Scientist: The surface this binder covers is a stretch of beta strands and adjoining loops on lipoprotein LprG from Pseudonocardiaceae.

The target sequence is: MRRRALAALVAVALLSGCTAEPRPLSAVEAERLAMIRYTAYEAKILGVRARVPAPGGALVLDGRVDVAEHVGYATLRTEGRDDDASAGLLQWSLGKVAFNGTRSAAPVDPPPVEGWQLRPMQTSGSELDGVLRLVLNLGSDRPENAQLLQQSTARWVGSEDVRGKRVDVFEGPRASGGGSRLKYWVDGDGRLHRVQARMGENQEPAVVDLVPGGAPITALAPLTG

The starting design, a 63-residue minibinder, is: MTKKEKRKADTLDRMKHRYILFKALFGDAIKDSIETGNLTDDAINVITFVATTFAEKIEELKQ

Folding the sequences together gives this model.
């Protein structure tokens, strides 16, 4: 019994031993992290695939966002069903969320003209809406201040491959009060491939994968009001 | 398991997954109506969505 418990601990430790020790950003790393919002803005349209923890089970958002016009269009489904029987369509702006229960494997272009249920965007208390806001705000028409990032609590925490591209993993600056940090997967050109965020104190993090490009989004008229 | 039983089990699983979506999308609208004591437009939209969703699923289960 003790030797099997020791072997289990060693196996867990070996699996956990892939994490690198965090360290401060180099000047080059700070410049790359400072660029992520600008490179997203230059792409304008980002493909988005997100896993969002929620009470009762995780949600999967799959679609695209326009980071310049601040509008998203995606399918929303629960984890565990990949067919369109469980899916619905979601469009959102910074102020509103629109859901359509029409089952689809992918966003339909143009969007359906009927069947949308609108509600306000929630600014707190919703893991889903936290991710919806996060992805709309991934773009900025100017880079962040790299010197301030290098002087901040932001740090390098490792490197890995994402979809065949070598990326570094950064943690952003510590939130005031010492809250959870965002994690960023950033390539050598300062492009963001993945972001990870905790939407609650002890929640499993949301994971958002990003790919530049996609069709323009035809926004529903009520979203722009 | 018969074909009919398999269809029923799949329908119930879809209803469970739609409920998870409903909670994530609209759960806070009902809470807000309770706290304010008002039936808001958001609460009306939620009630309409729920009624329509379950009516569709009830029809599927009758087959």
């Amino acid at each position: 019994m003790r030797r099997r418990a020791l072997a289990a601990l060693v196996a867990v430790a070996l699996l956990s031993g892939c994490t690198a020790e965090p360290r401060p950003l180099s000047a080059v790393e700070a410049e790359r992290l400072a660029m992520i919002r600008y490179t997203a803005y230059e792409a304008k349209i980002l493909g988005v695939r997100a896993r969002v923890p929620a009470p009762g089970g995780a949600l999967v958002l799959d679609g695209r966002v326009d980071v310049a016009e601040h509008v998203g269009y995606a399918t929303l489904r629960t984890e565990g069903r990949d067919d369109d029987a469980s899916a619905g369509l979601l469009q959102w702006s910074l102020g509103k969320v629109a859901f359509n229960g029409t089952r689809s494997a992918a966003p339909v272009d143009p969007p359906p003209v009927e069947g949308w249920q609108l509600r306000p965007m929630q600014t707190s208390g919703s893991e889903l809406d936290g991710v919806l806001r996060l992805v709309l705000n991934l773009g900025s028409d100017r880079p962040e201040n790299a010197q301030l990032l290098q002087q901040s609590t932001a740090r390098w925490v490792g490197s890995e491959d994402v979809r065949g591209k070598r990326v570094d993993v950064f943690e952003g600056p510590r939130a005031s009060g010492g809250g959870s940090r965002l994690k960023y997967w950033v390539d050598g050109d300062g492009r963001l491939h993945r972001v990870q965020a905790r939407m609650g104190e002890n929640q499993e993090p949301a994971v958002v994968d990003l790919v530049p490009g996609g069709a323009p989004i035809t926004a529903l008229a009520p979203l722009t009001g | 398991m018969t074909k009919k039983e398999k269809r029923k089990a799949d329908t119930l699983d879809r209803m469970k997954h739609r409920y998870i979506l409903f909670k994530a999308l609209f759960g806070d609208a009902i809470k807000d109506s309770i706290e304010t004591g008002n039936l808001t437009d958001d609460a009306i939209n939620v009630i309409t969505f729920v009624a329509t969703t379950f009516a569709e699923k009830i029809e599927e289960l009758k087959q």

Colleague: Every structure and binding effect we discuss is computed, and none is measured. Each trial mutates the baseline, meaning the best design so far, and is compared with it. The starting design has no reliably predicted position on the target.

Scientist: Would L to H at position 25, in the binder's first helix, be preferred for engaging the target?

Colleague: No, the baseline is predicted to bind better. Neither version docks convincingly, so contacts can't explain the difference.

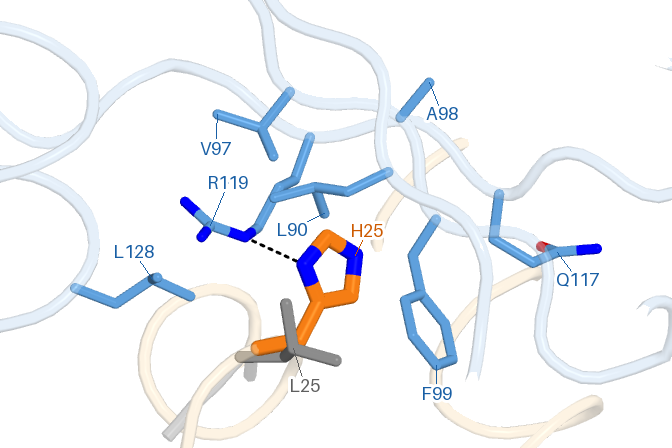
L to H at position 25 near target V97, F99 and R119, with the old side chain gray, the new one orange and target residues blue. In every panel, a dashed line is a polar contact in that particular model; the text goes by what most predictions agree on, which may be fewer bonds.

Scientist: Would L to N at position 21 with K to R at position 23, in the same helix, hurt binding?

Colleague: Yes, the pair is predicted to hurt. The placement remains uncertain, and neither mutation can be blamed individually.

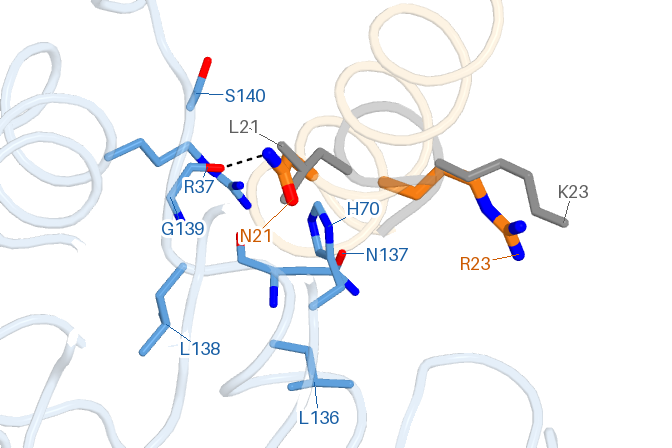
L to N at position 21 and K to R at position 23, with the old binder laid onto the new pose near target R37, H70 and L136.

Scientist: Consider D to E at position 10 with K to L at position 23. Does that raise, lower or preserve binding?

Colleague: It raises predicted binding, and both mutations enter the baseline. A defined pose emerges, with binder E10 forming a salt bridge to target R81, though near the like-charged D83. Binder L23 rests against target P55. Longer acidic reach and a new nonpolar contact could each help, but this trial can't separate them.

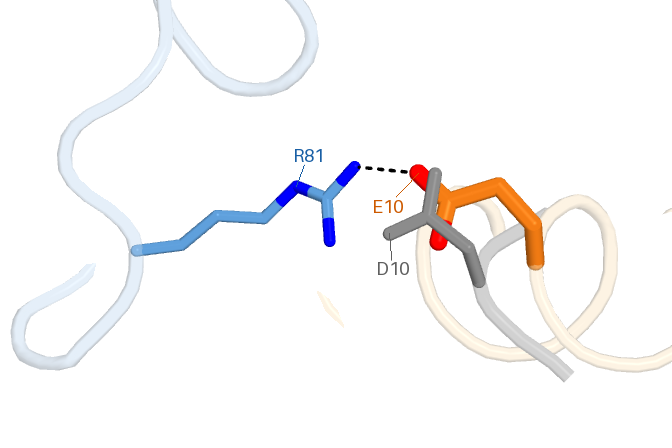
D to E at position 10, beside target R81.

Scientist: Would E to Q at position 10 be preferred over that baseline?

Colleague: No, neither is predicted to bind better, so E10 stays. Neutral glutamine gives up the bridge to target R81 but also escapes the repulsion from D83. Those effects may cancel, and the bridge appears dispensable.

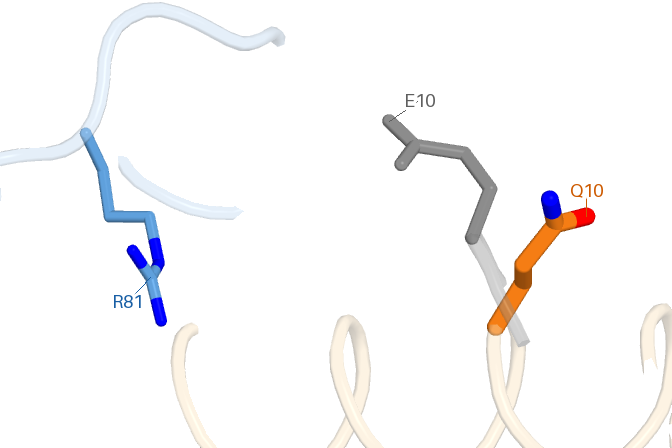
E to Q at position 10, beside target R81.

Scientist: Would T to I at position 11, the next residue along, hurt binding?

Colleague: No, it should actually help, according to the prediction, and I11 is kept. Neither side chain holds a lasting target contact, so any explanation is indirect. Binder R18 gains a hydrogen bond to the backbone of target D84 and contact with A85, while binder A29 meets target R119. Binder R14, R18 and K57 also move clear of the like-charged target R103. Isoleucine may subtly change how the helix sits.

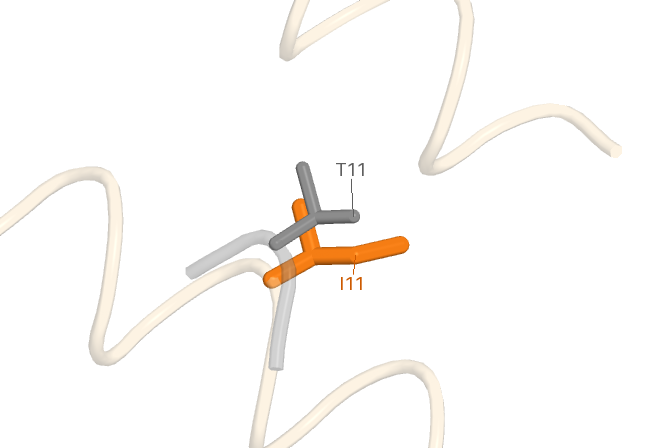
T to I at position 11, with no target residue close enough to draw.

Scientist: Consider E to G at position 10 with R to K at position 18. What happens to binding?

Colleague: Predicted binding drops sharply. G10 loses the salt bridge. Binder R18 hydrogen-bonds to the backbone of target D84 and A85, whereas K18 bonds to that of A87 and G101 and leans on S86. Binder H17 and I20 also lose contact with target S86 and G56, respectively. Since glutamine is tolerated at 10, I suspect glycine loosens the helix or lysine anchors it differently, or both.

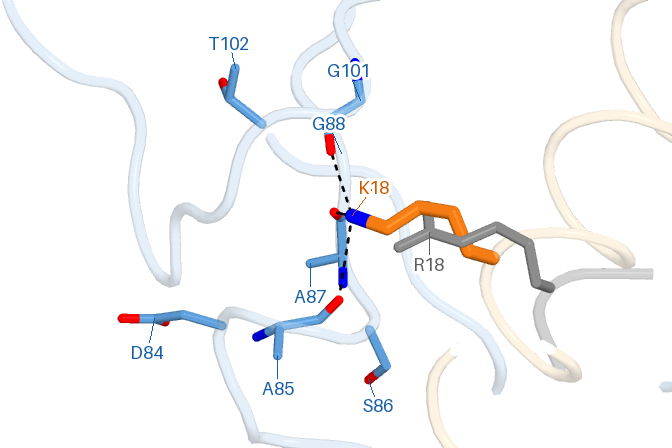
R to K at position 18, among target D84, A85, S86, A87 and G101.

Scientist: Would F to P at position 49, in the second helix, be preferred?

Colleague: No, the baseline is predicted to bind far better. Binder F49 lies against target F99 and Q117, and with proline the binder has no dependable placement. Proline removes a large nonpolar side chain and can't donate the backbone hydrogen bond a helix needs, so the fold itself may suffer.

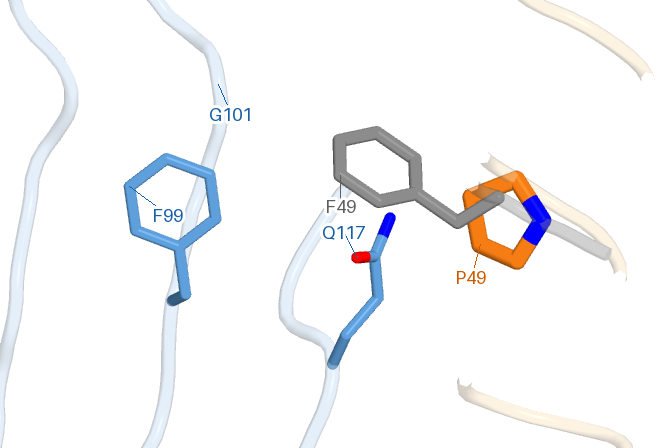
F to P at position 49, near target F99, G101 and Q117.

Scientist: Back in the first helix, would L to R at position 25 hurt?

Colleague: Yes, it's predicted to hurt badly. Binder L25 nestles against target L76 and F99, and its backbone hydrogen-bonds to R119. With arginine, the pose becomes uncertain. A positive charge probably fits poorly on a nonpolar patch beside another arginine.

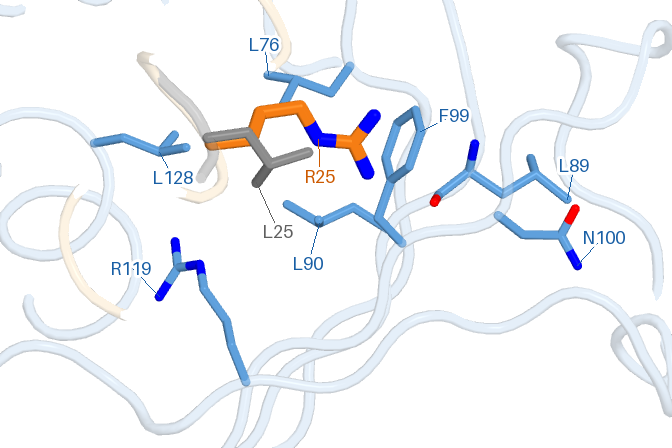
L to R at position 25, with the variant laid onto the earlier pose near target L76, F99 and R119.

Scientist: Consider L to Y at position 25. Does it raise, lower or preserve binding?

Colleague: It lowers predicted binding greatly, with no trustworthy pose to replace leucine's fit against target L76 and F99. Tyrosine is uncharged, but its rigid ring and hydroxyl may be too bulky or too polar here.

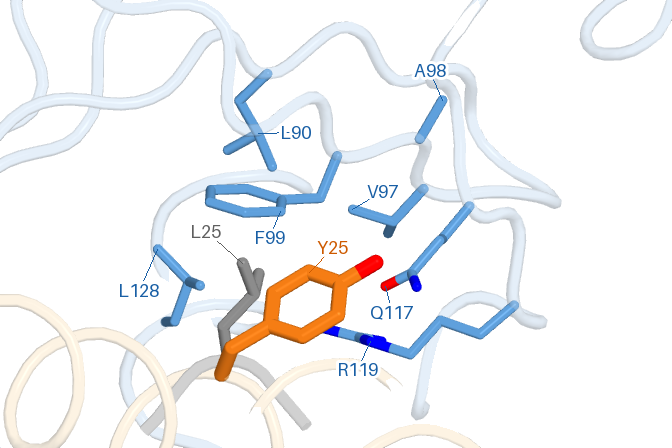
L to Y at position 25, near target V97, F99 and R119.

Scientist: Would L to F at position 21 with N to F at position 45 be preferred?

Colleague: No, the prediction strongly favors the baseline, and the variant finds no clear seat. Binder L21 fits among target L76, S86, A87 and F99, while N45, in the second helix, only grazes Q117. A ring could crowd the site at 21, but either mutation might be responsible.

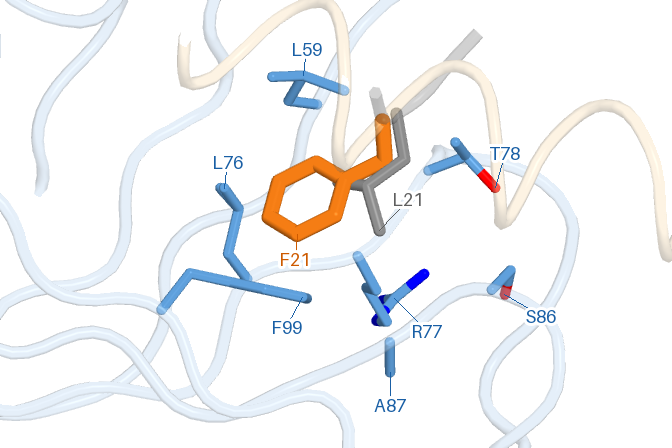
L to F at position 21, with the variant laid onto the earlier pose near target L76, S86, A87 and F99.

Scientist: Would L to I at position 21 hurt?

Colleague: No, it likely has no real effect on predicted binding, and L21 stays. Isoleucine keeps target L76 and F99 while exchanging S86 and A87 for R77 and T78. Binder R18 shifts its backbone hydrogen bonding from target D84 and A85 to A87. The site seems to accept either branched nonpolar side chain of this size.

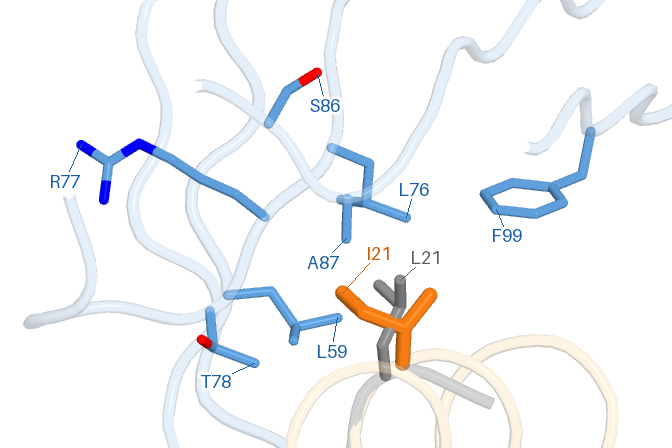
L to I at position 21, among target L76, R77, T78 and F99.

Scientist: Consider R to D at position 18. Which way does binding go?

Colleague: Steeply down in the prediction, and the docking becomes unreliable. Arginine reaches the backbone of target D84 and A85 and can donate hydrogen bonds to carbonyl oxygens. Aspartate's short side chain can't do that, and its charge may be unwelcome beside that acidic loop.

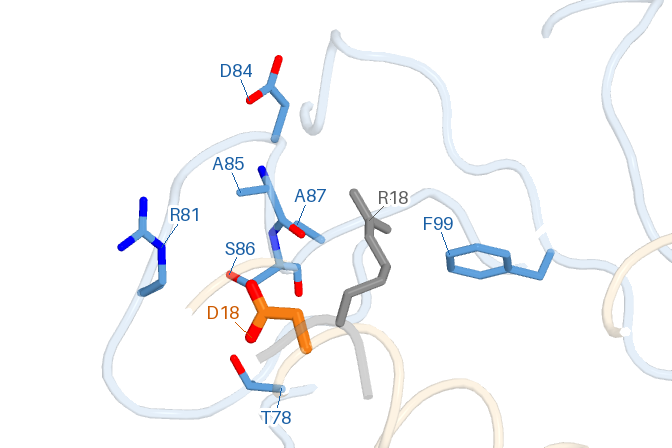
R to D at position 18, with the variant laid onto the earlier pose near target R81, D84 and A85.

Scientist: Would L to Q at position 25 be preferred?

Colleague: No, the baseline is expected to bind much better, and the variant has no settled pose. Glutamine is neutral and near leucine's size, so charge and bulk can't be the whole story. Histidine, arginine, tyrosine and glutamine all bring polar groups, which suggests target L76 and F99 need a purely nonpolar partner.

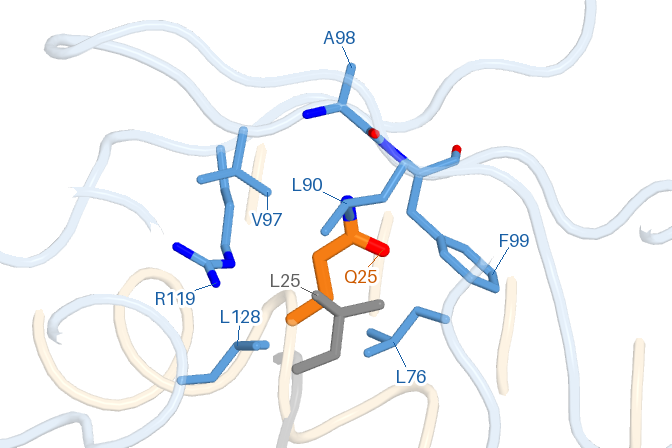
L to Q at position 25, with the variant laid onto the earlier pose near target L76, F99 and L128.

Scientist: Would A to Y at position 29, a turn further along, hurt?

Colleague: No, it's predicted to help a great deal, and Y29 joins the baseline. Alanine touches only target R119, while tyrosine covers both R119 and P120. A flat ring suits the surfaces of arginine and proline, which plausibly outweighs binder R18 losing its hydrogen bond to target D84 and its packing against A85.

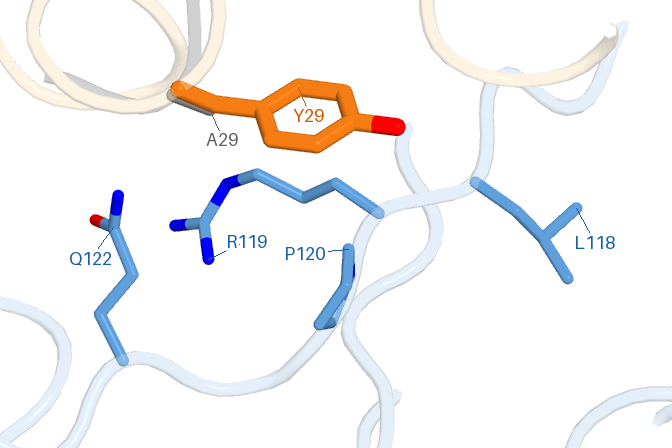
A to Y at position 29, beside target R119 and P120.

Scientist: Consider F to L at position 26. Does it raise, lower or preserve binding?

Colleague: It lowers predicted binding severely. Binder F26 presses against target F99 and R119, and with leucine the pose is no longer secure. Being nonpolar seems insufficient here, and the ring's size or flat face is probably needed.

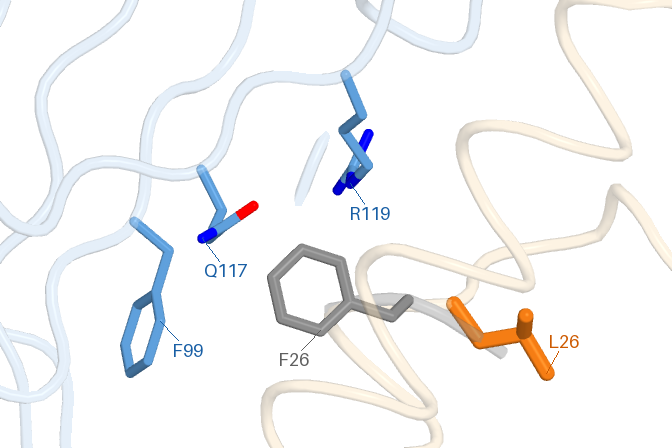
F to L at position 26, near target F99, Q117 and R119.

Scientist: Would F to M at position 49 be preferred?

Colleague: No, they come out about level in predicted binding, so F49 stays. Methionine keeps the contacts with target F99 and Q117, and binder V46 also reaches Q117. Taken with proline, this suggests the position needs a sizable, helix-compatible nonpolar residue, aromatic or not.

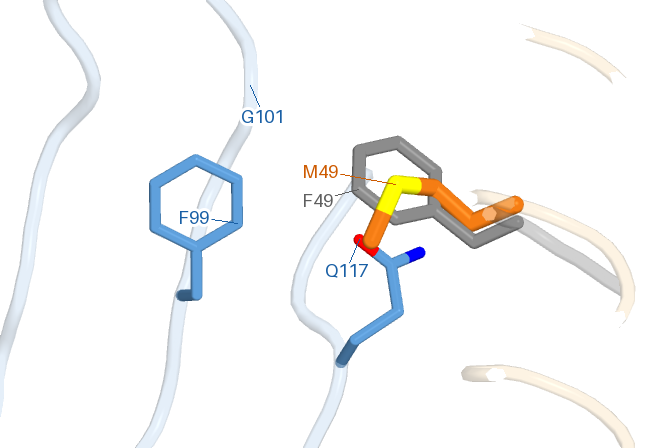
F to M at position 49, near target F99 and Q117.

Scientist: Would D to A at position 28, in the first helix, hurt?

Colleague: No, little change is predicted, and D28 stays. Both side chains merely brush target Q122 and G125, so the charge seems to matter little at this edge.

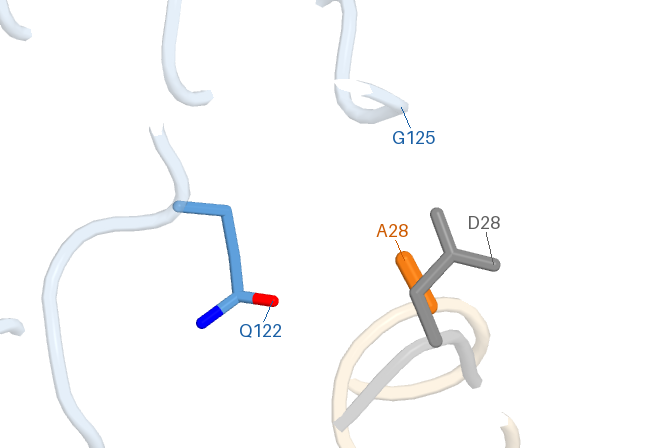
D to A at position 28, near target Q122 and G125.

Scientist: Which design comes out best overall?

Colleague: The one with E10, I11, L23 and Y29. It has a confidently modelled interface and is predicted to bind far better than the start.

Its sequence is: MTKKEKRKAEILDRMKHRYILFLALFGDYIKDSIETGNLTDDAINVITFVATTFAEKIEELKQ

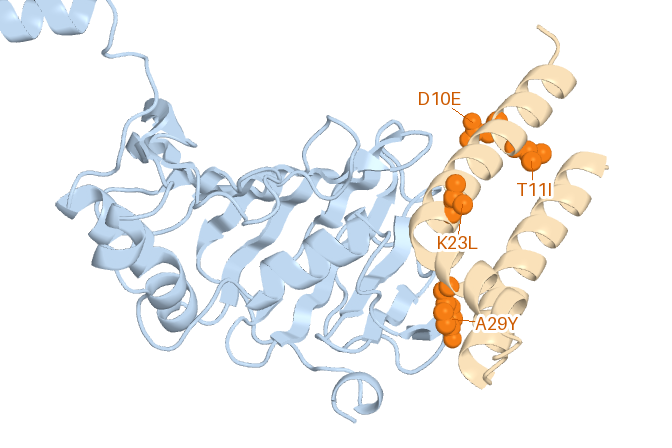
The final complex, with the target pale blue, the binder pale orange and side chains that differ from the start as orange spheres.

Scientist: So what does this target want from a binder?

Colleague: The predictions favor nonpolar cover around target F99, supplied by binder L21, F22, L25, F26 and F49. They favor leucine or isoleucine at 21, leucine at 25, phenylalanine at 26, and phenylalanine or methionine at 49. Tyrosine at 29 extends that cover over target R119 and P120.

Toward the other end of the first helix, they favor arginine at 18 for hydrogen bonds to the target backbone, and isoleucine at 11, apparently for an indirect reason. Binder H17 and D13 also engage target T78 and R81, respectively, though no trial varies them. The charges at 10 and 28 look optional. The predictions argue against polar side chains at 25, shrinking 26 to leucine, aspartate at 18 and proline at 49.